Substitutions in a minibinder against a cyanobacterial TonB-dependent receptor

An arginine stands in a loop at one end of this site, offering a positive charge beside a patch of leucines, valines and a tyrosine. From there the site runs along an exposed β-strand edge. The target is a TonB-dependent receptor from Cyanophyceae, possibly just one domain of it, and the binder has 86 residues. All structures and outcomes here were computed, and real binding may differ.

Target sequence: MPGWNVVASYTYIDATVTEDNNPDIVGSRLVGVPKHSASLWTTYEIQSGDLQGLGFGLGFNFVGERQGGLPNTFKVDSDFLTNAAMFYRRNNWRLQLNIDNLFDVENIEYVRNLRARGIYPGDPLTVRASVEYEF

Starting binder: GPPRVRIIVIEPEPEDIKLDDDGDDDEERYFRPYLFLRRWQRNQQRRARNINFDDDDEIIIIIIKRKFKIGGVDVDATFVIIYFKF

Folding the sequences together gives this model.
């Protein structure tokens, strides 16, 4: 279907402590690193007619559950974010509007250390606009 | 016509990552590997965004497999990205 693009990604990370002077830690998963994460971004641009060059984007980001503490004593739940965009191409102009975290989900951006107090929230719903001209 | 598919598999040699003096602090010993892996994942996504389609390509699949040893942490990582252009 002309004008349709899809980009998908998946990351698998097995990060395990294999050496430590404290044997209770050996075998633990590295804190804050999800074993599974995925993303999807798809766009469609109208190819003909009065609205030619108008397009829309929809995207998703999945971050799987992460471990906290060494040894692993608690978990940070998976999160799921949705993003959207609108754009318009005309002549040498490109206009774009992005909505990040469309549903304003409270999520965990990163886990800094072995304790829950090192947990930081991700960005709230954010609107970004851009204008680009190609000479 | 049928879609043209291109598959790229990248599997660099395993890498040992040296860390500076770790001391006894668990936060420093294990936070650096965490930061390294976040940066690695971000870099793979950036590389994947820079791939040029030629006019005949409709599907590109990239698989990057990597092993690291970072201090006392063993890592086996796989990154897969799929482009569809219709």
């Amino acid at each position: 279907m002309p004008g349709w693009n899809v980009v998908a990604s998946y990351t698998y990370i097995d990060a395990t402590v294999t050496e430590d002077n404290n044997p209770d830690i050996v075998g633990s998963r590295l804190v804050g690193v999800p074993k599974h994460s995925a993303s999807l971004w798809t766009t469609y641009e109208i190819q003909s007619g009065d609205l030619q060059g108008l397009g829309f984007g929809l995207g998703f980001n999945f971050v799987g559950e992460r471990q906290g503490g060494l040894p692993n004593t608690f978990k940070v739940d998976s999160d799921f974010l949705t993003n959207a965009a609108m754009f318009y191409r005309r002549n040498n102009w490109r206009l774009q509007l992005n909505i990040d975290n469309l549903f304003d989900v409270e999520n965990i951006e990163y886990v800094r250390n072995l304790r829950a107090r090192g947990i930081y929230p991700g960005d709230p719903l954010t609107v970004r606009a851009s204008v680009e001209y190609e000479f | 016509g049928p879609p043209r598919v291109r598959i790229i598999v990248i599997e660099p040699e395993p890498e040992d990552i040296k860390l500076d003096d770790d001391g006894d602090d668990d936060e420093e010993r294990y936070f650096r590997p965490y930061l390294f892996l976040r940066r690695w994942q971000r870099n793979q996504q950036r590389r994947a965004r820079n791939i040029n389609f030629d006019d005949d390509d409709e599907i590109i699949i990239i698989i990057i497999k990597r092993k690291f040893k970072i201090g006392g942490v063993d890592v086996d990582a796989t990154f897969v990205i799929i482009y569809f252009k219709f």

In the starting model, the binder's fourth strand paired with the target's edge from Trp4 to Thr16. Its first helix lay across the adjoining sheet and loops, reaching the target's Asp20, Leu30, Tyr110 and that arginine, Arg112. Each trial was built on the incumbent, the best design so far, and only an improvement replaced it.

1. Against the target, D26E/G72E/I82R made for a worse predicted binder. Glu26 gave up packing on the target's Leu114 and sat near its Asp20. Glu72 crowded the target's Glu19, which lost its backbone hydrogen bond to that position and its salt bridge to binder Lys69. Arg82 kept the strand pairing. Placing acids beside acids was a plausible cause.

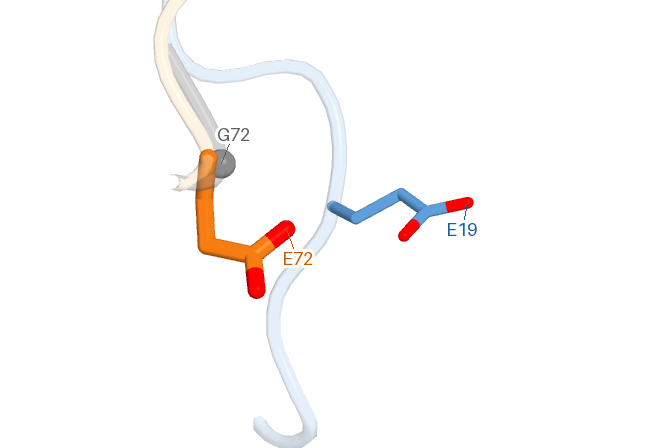
G72E beside the target's Glu19, with the old side chain in gray, the new one in orange and target residues in blue. Here and below, any dashes link polar atoms that lie close in one sampled model; the text counts only contacts that most of the models share.

2. I81S/Y83F/F84K was predicted to stabilize the complex, and became the incumbent. Ser81 traded packing on the target's Val7 and Ser9 for a hydrogen bond to its Ala8 backbone. Phe83 stayed on target Val7 and added Asn5, while Lys84 stopped packing on target Val6 but kept the backbone pairing. A smaller residue at 81 may have let the strand seat better, though the three changes could not be separated.

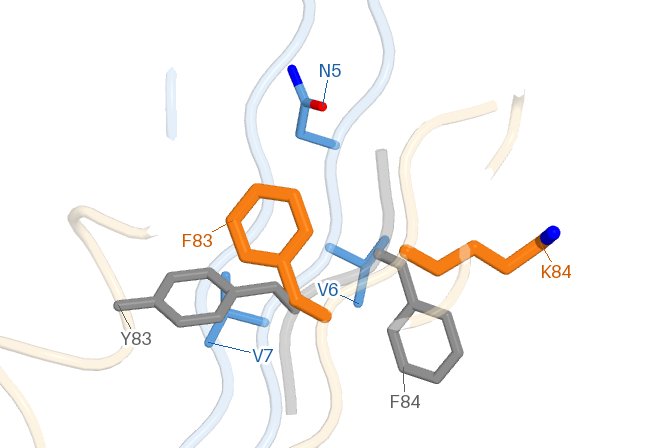
F84K and Y83F with the target's Asn5, Val6 and Val7.

3. The binder bearing D25H/Y30R/T78G was expected to engage the target less tightly than the incumbent. On the helix, Tyr30 had packed against the target's Val17, Ile25, Leu30 and Leu70. Arg30 formed a salt bridge with target Asp20 but let go of Val17 and Leu30, perhaps a poor exchange in so nonpolar a patch. His25 made no lasting contact. Gly78 still paired with target Tyr12, although glycine generally weakens a strand.

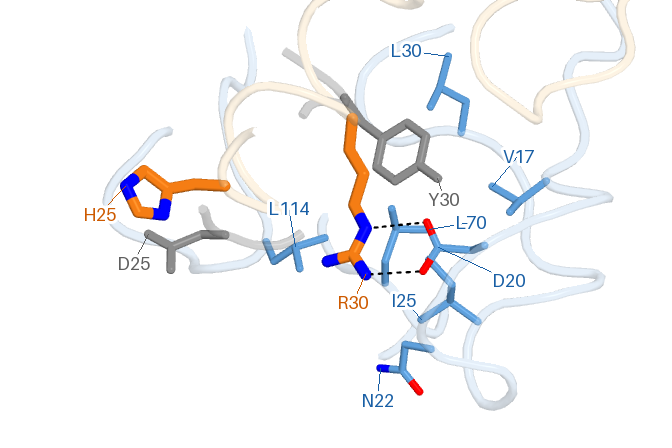
Y30R and D25H with the target's Val17, Asp20, Ile25, Leu30 and Leu70.

4. E28F/Y30I/L37V/D74S was, by prediction, probably a neutral change, and was not kept. The binder shifted: Ser74 paired with the target's Thr18 and Glu19, where Asp74 had paired with Thr16. Ile30 packed only on target Leu70, and Val37 added target Ile13. Phe28 lost the salt bridge to target Arg112, but binder Glu27 took it over. The new contacts may have offset the missing tyrosine.

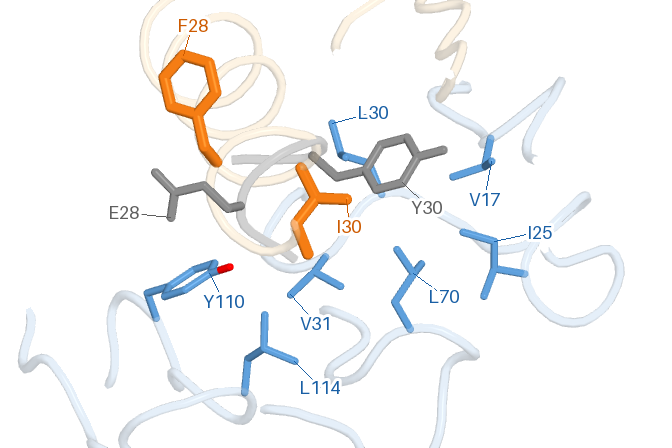
Y30I and E28F with the target's Val17, Ile25, Leu30, Leu70 and Tyr110.

5. E28K/L37W/G72S came out of the modelling as a probable impairment. Lys28 could not bridge to the target's Arg112, though binder Glu27 again stepped in, and Trp37 added packing on target Ile13. Ser72, like the earlier glutamate, lost glycine's backbone-to-backbone bond with target Glu19. This loop may fit best without a side chain at 72.

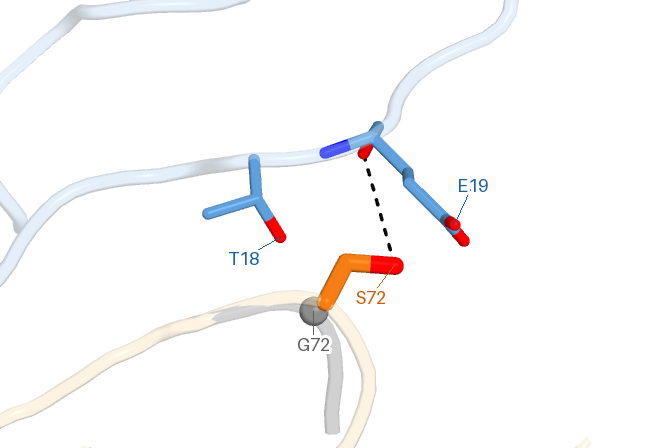
G72S with the target's Thr18 and Glu19.

6. Against the target, E27D/F31Y/Q41N/V80K gave a better predicted binder, and all four substitutions were carried forward. Glu27 had rested on the target's Leu70 and Leu114; the shorter Asp27 instead formed a salt bridge with its Arg112 and a hydrogen bond to its Asn113 backbone. Asn41 bonded to target Thr11 as well as Ser37. Tyr31 kept target Tyr110 but left Arg112, Lys80 preserved the strand pairing, and binder Tyr34 gained a hydrogen bond to target Glu109. Better-matched polar groups probably contributed.

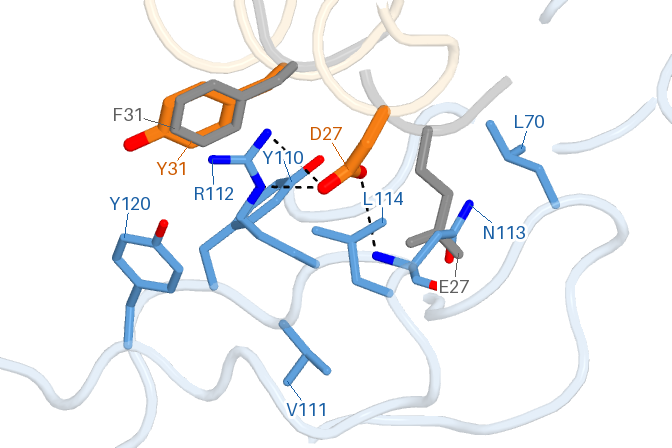
E27D and F31Y with the target's Leu70, Tyr110, Arg112, Asn113 and Leu114.

7. Y30W/Y34F/R49E/I82R was computed to destabilize the complex. Both aromatic replacements kept their packing but lacked a hydroxyl: Trp30 lost the hydrogen bond to the target's Asp20, and Phe34 lost those to its Glu109. Glu49 no longer lay on target Val7 and Trp41 as the long arginine had, while Arg82 paired as before. The cost may have been spread over several of these losses.

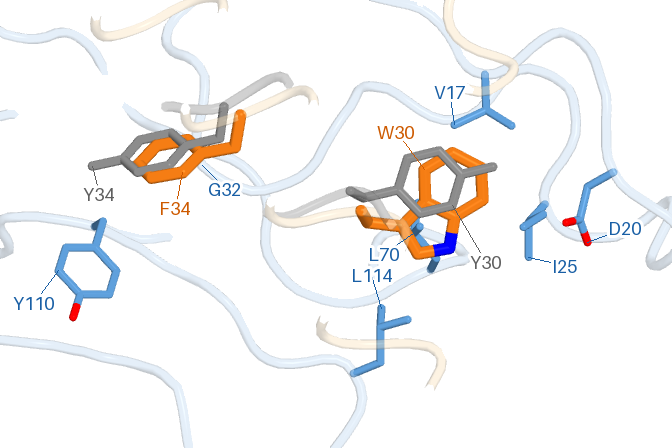
Y30W and Y34F with the target's Val17, Asp20, Ile25, Gly32, Leu70 and Tyr110.

8. The binder bearing D27N/Y31F/F83R was predicted to hold the target about as tightly as the incumbent, which stayed. Asn27 gave up the target's Arg112 and Asn113 for Leu114. Phe31 still packed on target Tyr110, and Arg83 hydrogen-bonded to target Asn5 while staying on Val7. The Asp27 salt bridge therefore seemed dispensable, perhaps because binder Glu28 also paired with that arginine.

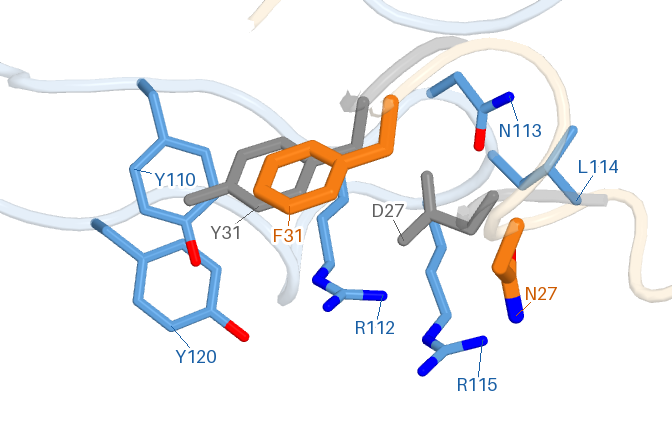
D27N and Y31F with the target's Tyr110, Arg112, Asn113 and Leu114.

9. P33S/T78Y/F79M was probably a worse binder, according to the prediction. Ser33 still met the target's Leu30, and Tyr78 still paired with its Tyr12. Met79, however, only grazed target Tyr10 and Thr11, where Phe79 had packed on Ser9. Binder Tyr34 also slipped off target Val33, and binder Asn41 off target Ser37, suggesting that the ring helped position the helix.

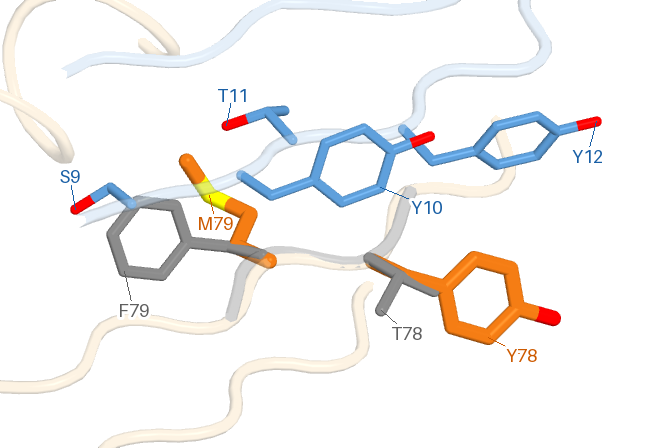
T78Y and F79M with the target's Ser9, Tyr10, Thr11 and Tyr12.

10. A48M/F79M/I82R/K85S proved a large predicted impairment. Met79 again left the target's Ser9, and the same helix contacts disappeared, which pointed to this shared substitution. Met48 hardly reached target Val7, and Ser85 gained a hydrogen bond to target Asn5. Arg82 kept its pairing with target Ala8, yet had now accompanied three setbacks. The contacts did not explain the deeper drop.

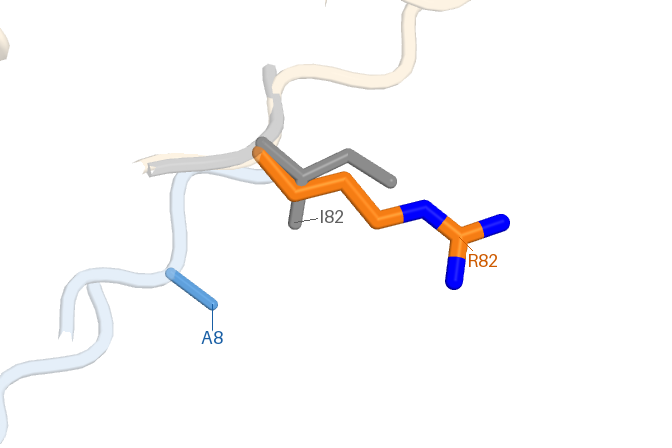
I82R opposite the target's Ala8.

11. Against the target, D27P/F83Y/K84A/F86M yielded a weaker binder in the model. Pro27 abandoned the target's Arg112 and Asn113, and binder Tyr31 and Tyr34 lost target Tyr110 and Val33, respectively. Along the strand, Tyr83 lost target Asn5 and Met86 lost target Val6, while Ala84 stayed paired. Since asparagine had been tolerated at 27, distortion of the helix by proline seemed a likelier cause than the missing charge.

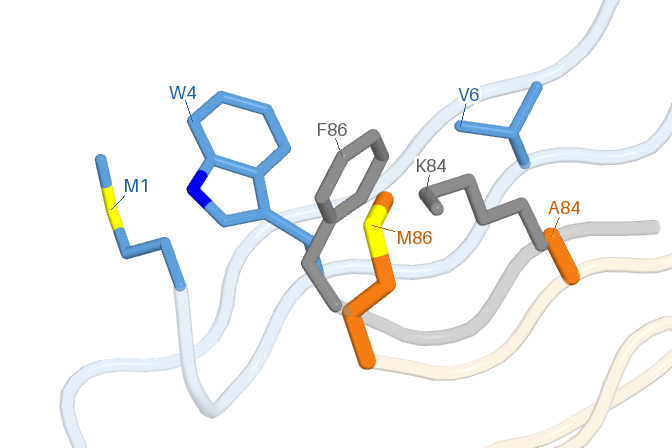
F86M and K84A with the target's Met1, Trp4 and Val6.

12. D25S/V73T/D76N/F79Y was predicted to destabilize the complex greatly. The strand slid along the target: Asn76 paired with its Thr16 instead of Asp14, and Tyr79 moved from its Ser9 to Ile13. Thr73 exchanged target Ala15 and Leu30 for Val17 and Asp20, and Ser25 merely brushed target Arg112. The salt bridges from binder Glu28 and Arg29 broke. Polar groups at 73 and 79 may have disfavored the original register.

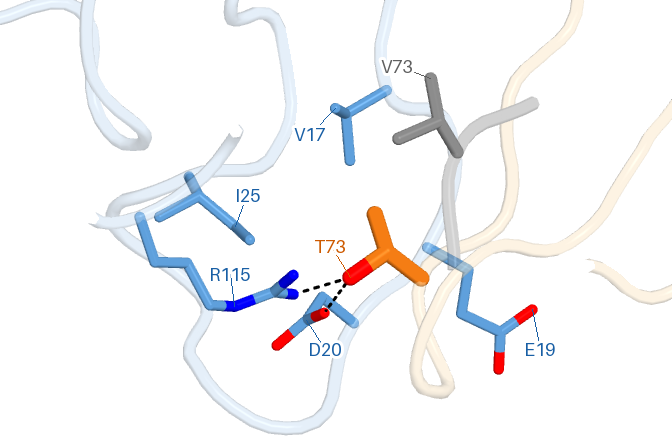
V73T with the target's Val17, Glu19, Asp20 and Ile25, the incumbent being superposed on the new pose.

13. The binder bearing D27N/Y30E/V75L/F86W was expected to engage far less tightly than the incumbent. No reliable binding position emerged, so new contacts could not be read. Asn27 had been tolerated before. Glu30 was a natural suspect, putting an acid where tyrosine had met nonpolar residues and the target's Asp20, but the larger Leu75 and Trp86 could also have interfered.

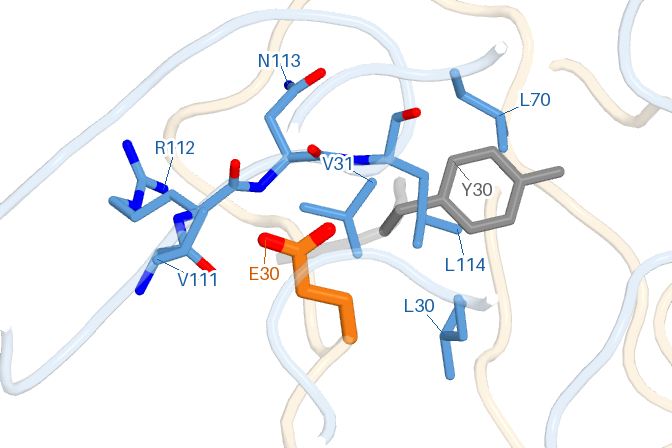
Y30E with the target's Leu30, Val31, Leu70, Arg112 and Leu114.

14. D27Y/N41S/V75M/F79T was, in the calculation, probably a much worse binder. Tyr27 packed on the target's Arg112 and Leu114, but neither it nor binder Glu28 formed a salt bridge there. Ser41 kept target Ser37 but lost Thr11. Met75 moved from target Ala15 to Leu30, and Thr79 from target Ser9 to Ile13. Both helix and strand appeared to have been unseated.

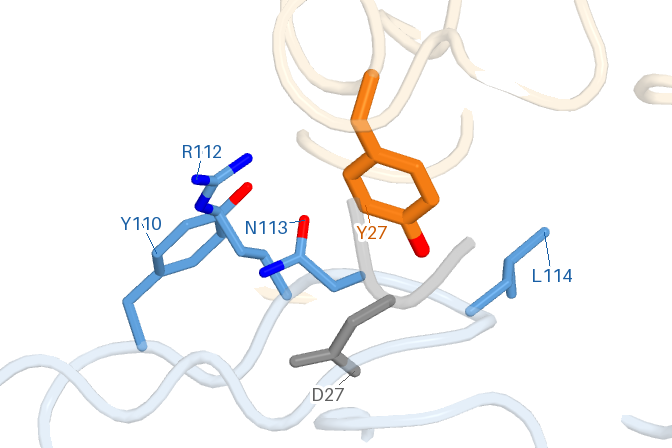
D27Y with the target's Tyr110, Arg112, Asn113 and Leu114, the incumbent being superposed on the new pose.

15. D25P/D27S/Y31W/R38S was modelled as a severe impairment, with the binder docked differently. Ser27 held no stable contact, Pro25 only skimmed the target's Arg112, and Trp31 moved onto that arginine from target Tyr110. Ser38 packed on target Tyr110 but lacked Arg38's salt bridge to target Glu109. Removing two charged anchors together may have freed the helix to move.

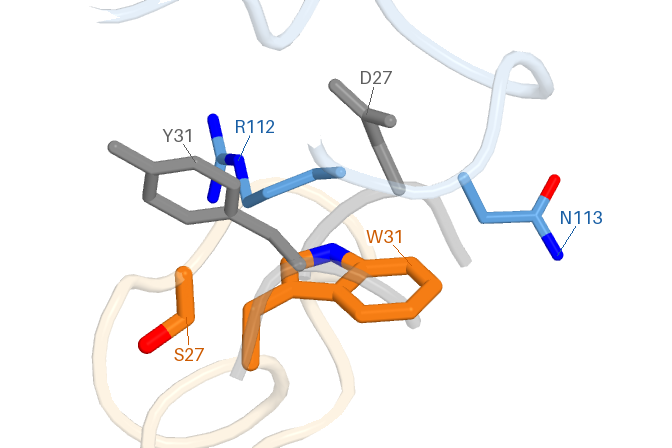
Y31W and D27S with the target's Arg112 and Asn113, the incumbent being superposed on the new pose.

16. Against the target, Y34T/Q45L/V75G/F79Q made for a far worse predicted binder. Thr34 kept the target's Gly32 and Val33 and bonded to its Val31 backbone, but no longer reached Tyr110 or Glu109. Gly75 lost its packing on target Ala15, and Gln79 swapped packing on target Ser9 for a hydrogen bond to Thr11. Leu45 remained peripheral. The new polar bonds apparently could not replace the lost packing.

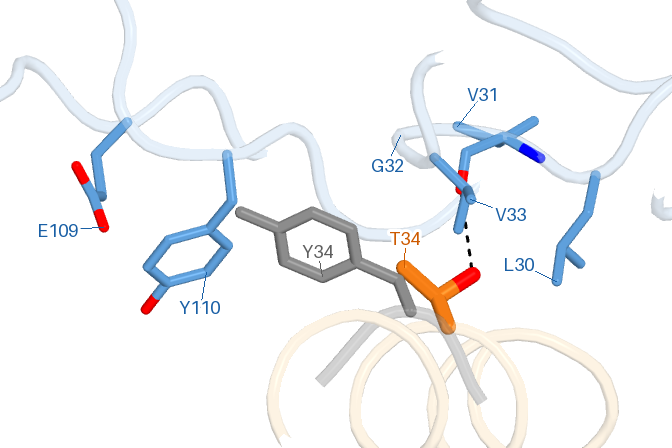
Y34T with the target's Val31, Gly32, Val33, Glu109 and Tyr110.

17. A77V/S81I/K85Y was predicted to destabilize the complex strongly. Each side chain added packing on the target: Val77 on Ile13, Ile81 on Val7 and Tyr85 on Asn5. Yet binder Tyr34 and Asn41 lost hydrogen bonds to target Glu109 and Ser37, and binder Phe83 left target Asn5. Extra bulk along the strand may have propped the interface apart, consistent with the earlier gain that included I81S.

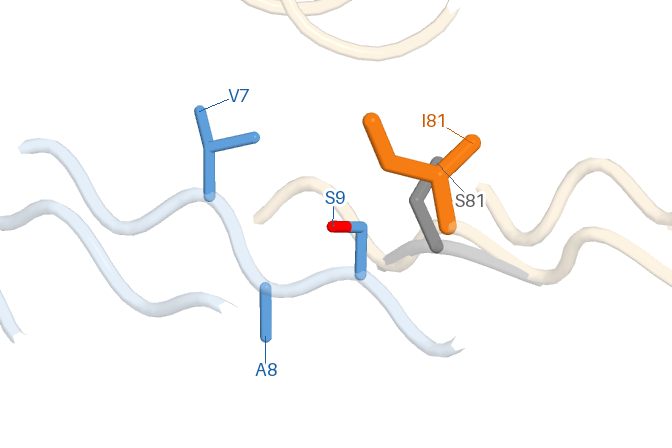
S81I with the target's Val7, Ala8 and Ser9.

The best design was that of trial 6, carrying E27D/F31Y/Q41N/V80K/I81S/Y83F/F84K. It was predicted to bind far better than the start, with a confidently modelled interface.

Final binder: GPPRVRIIVIEPEPEDIKLDDDGDDDDERYYRPYLFLRRWNRNQQRRARNINFDDDDEIIIIIIKRKFKIGGVDVDATFKSIFKKF

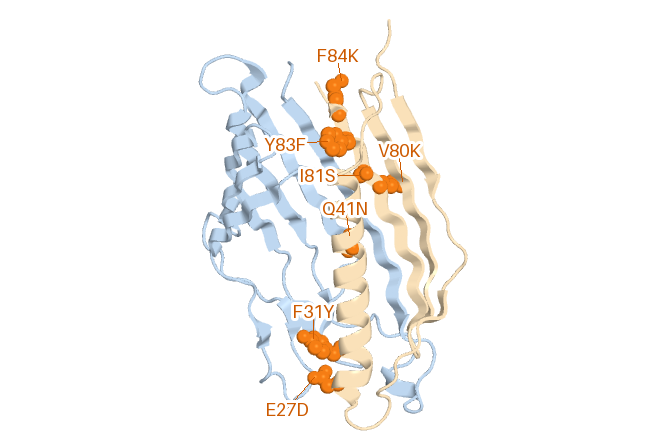
The final complex, with the target in pale blue, the binder in pale orange and side chains that differ from the start as orange spheres.

No substitution was tested alone, so these preferences remain inferences. The predictions favored a binder strand paired in register with the target's edge, with glycine at 72, valines at 73 and 75, phenylalanine at 79 against target Ser9, and a small residue at 81. Lysine was acceptable at 80 and 84, which paired through the backbone.

On the binder's helix, they favored tyrosines at 30 and 34, combining nonpolar packing with hydrogen bonds to target Asp20 and Glu109, and tyrosine or phenylalanine at 31 against target Tyr110. The best model also had an acid at 27 or 28 facing target Arg112, Arg38 facing target Glu109, and a short amide at 41 between target Thr11 and Ser37. The predictions argued against new acids near the target's Glu19 and Asp20, and against a charge at binder position 30, arginine at 82, replacing Phe79, or adding bulk along the paired strand.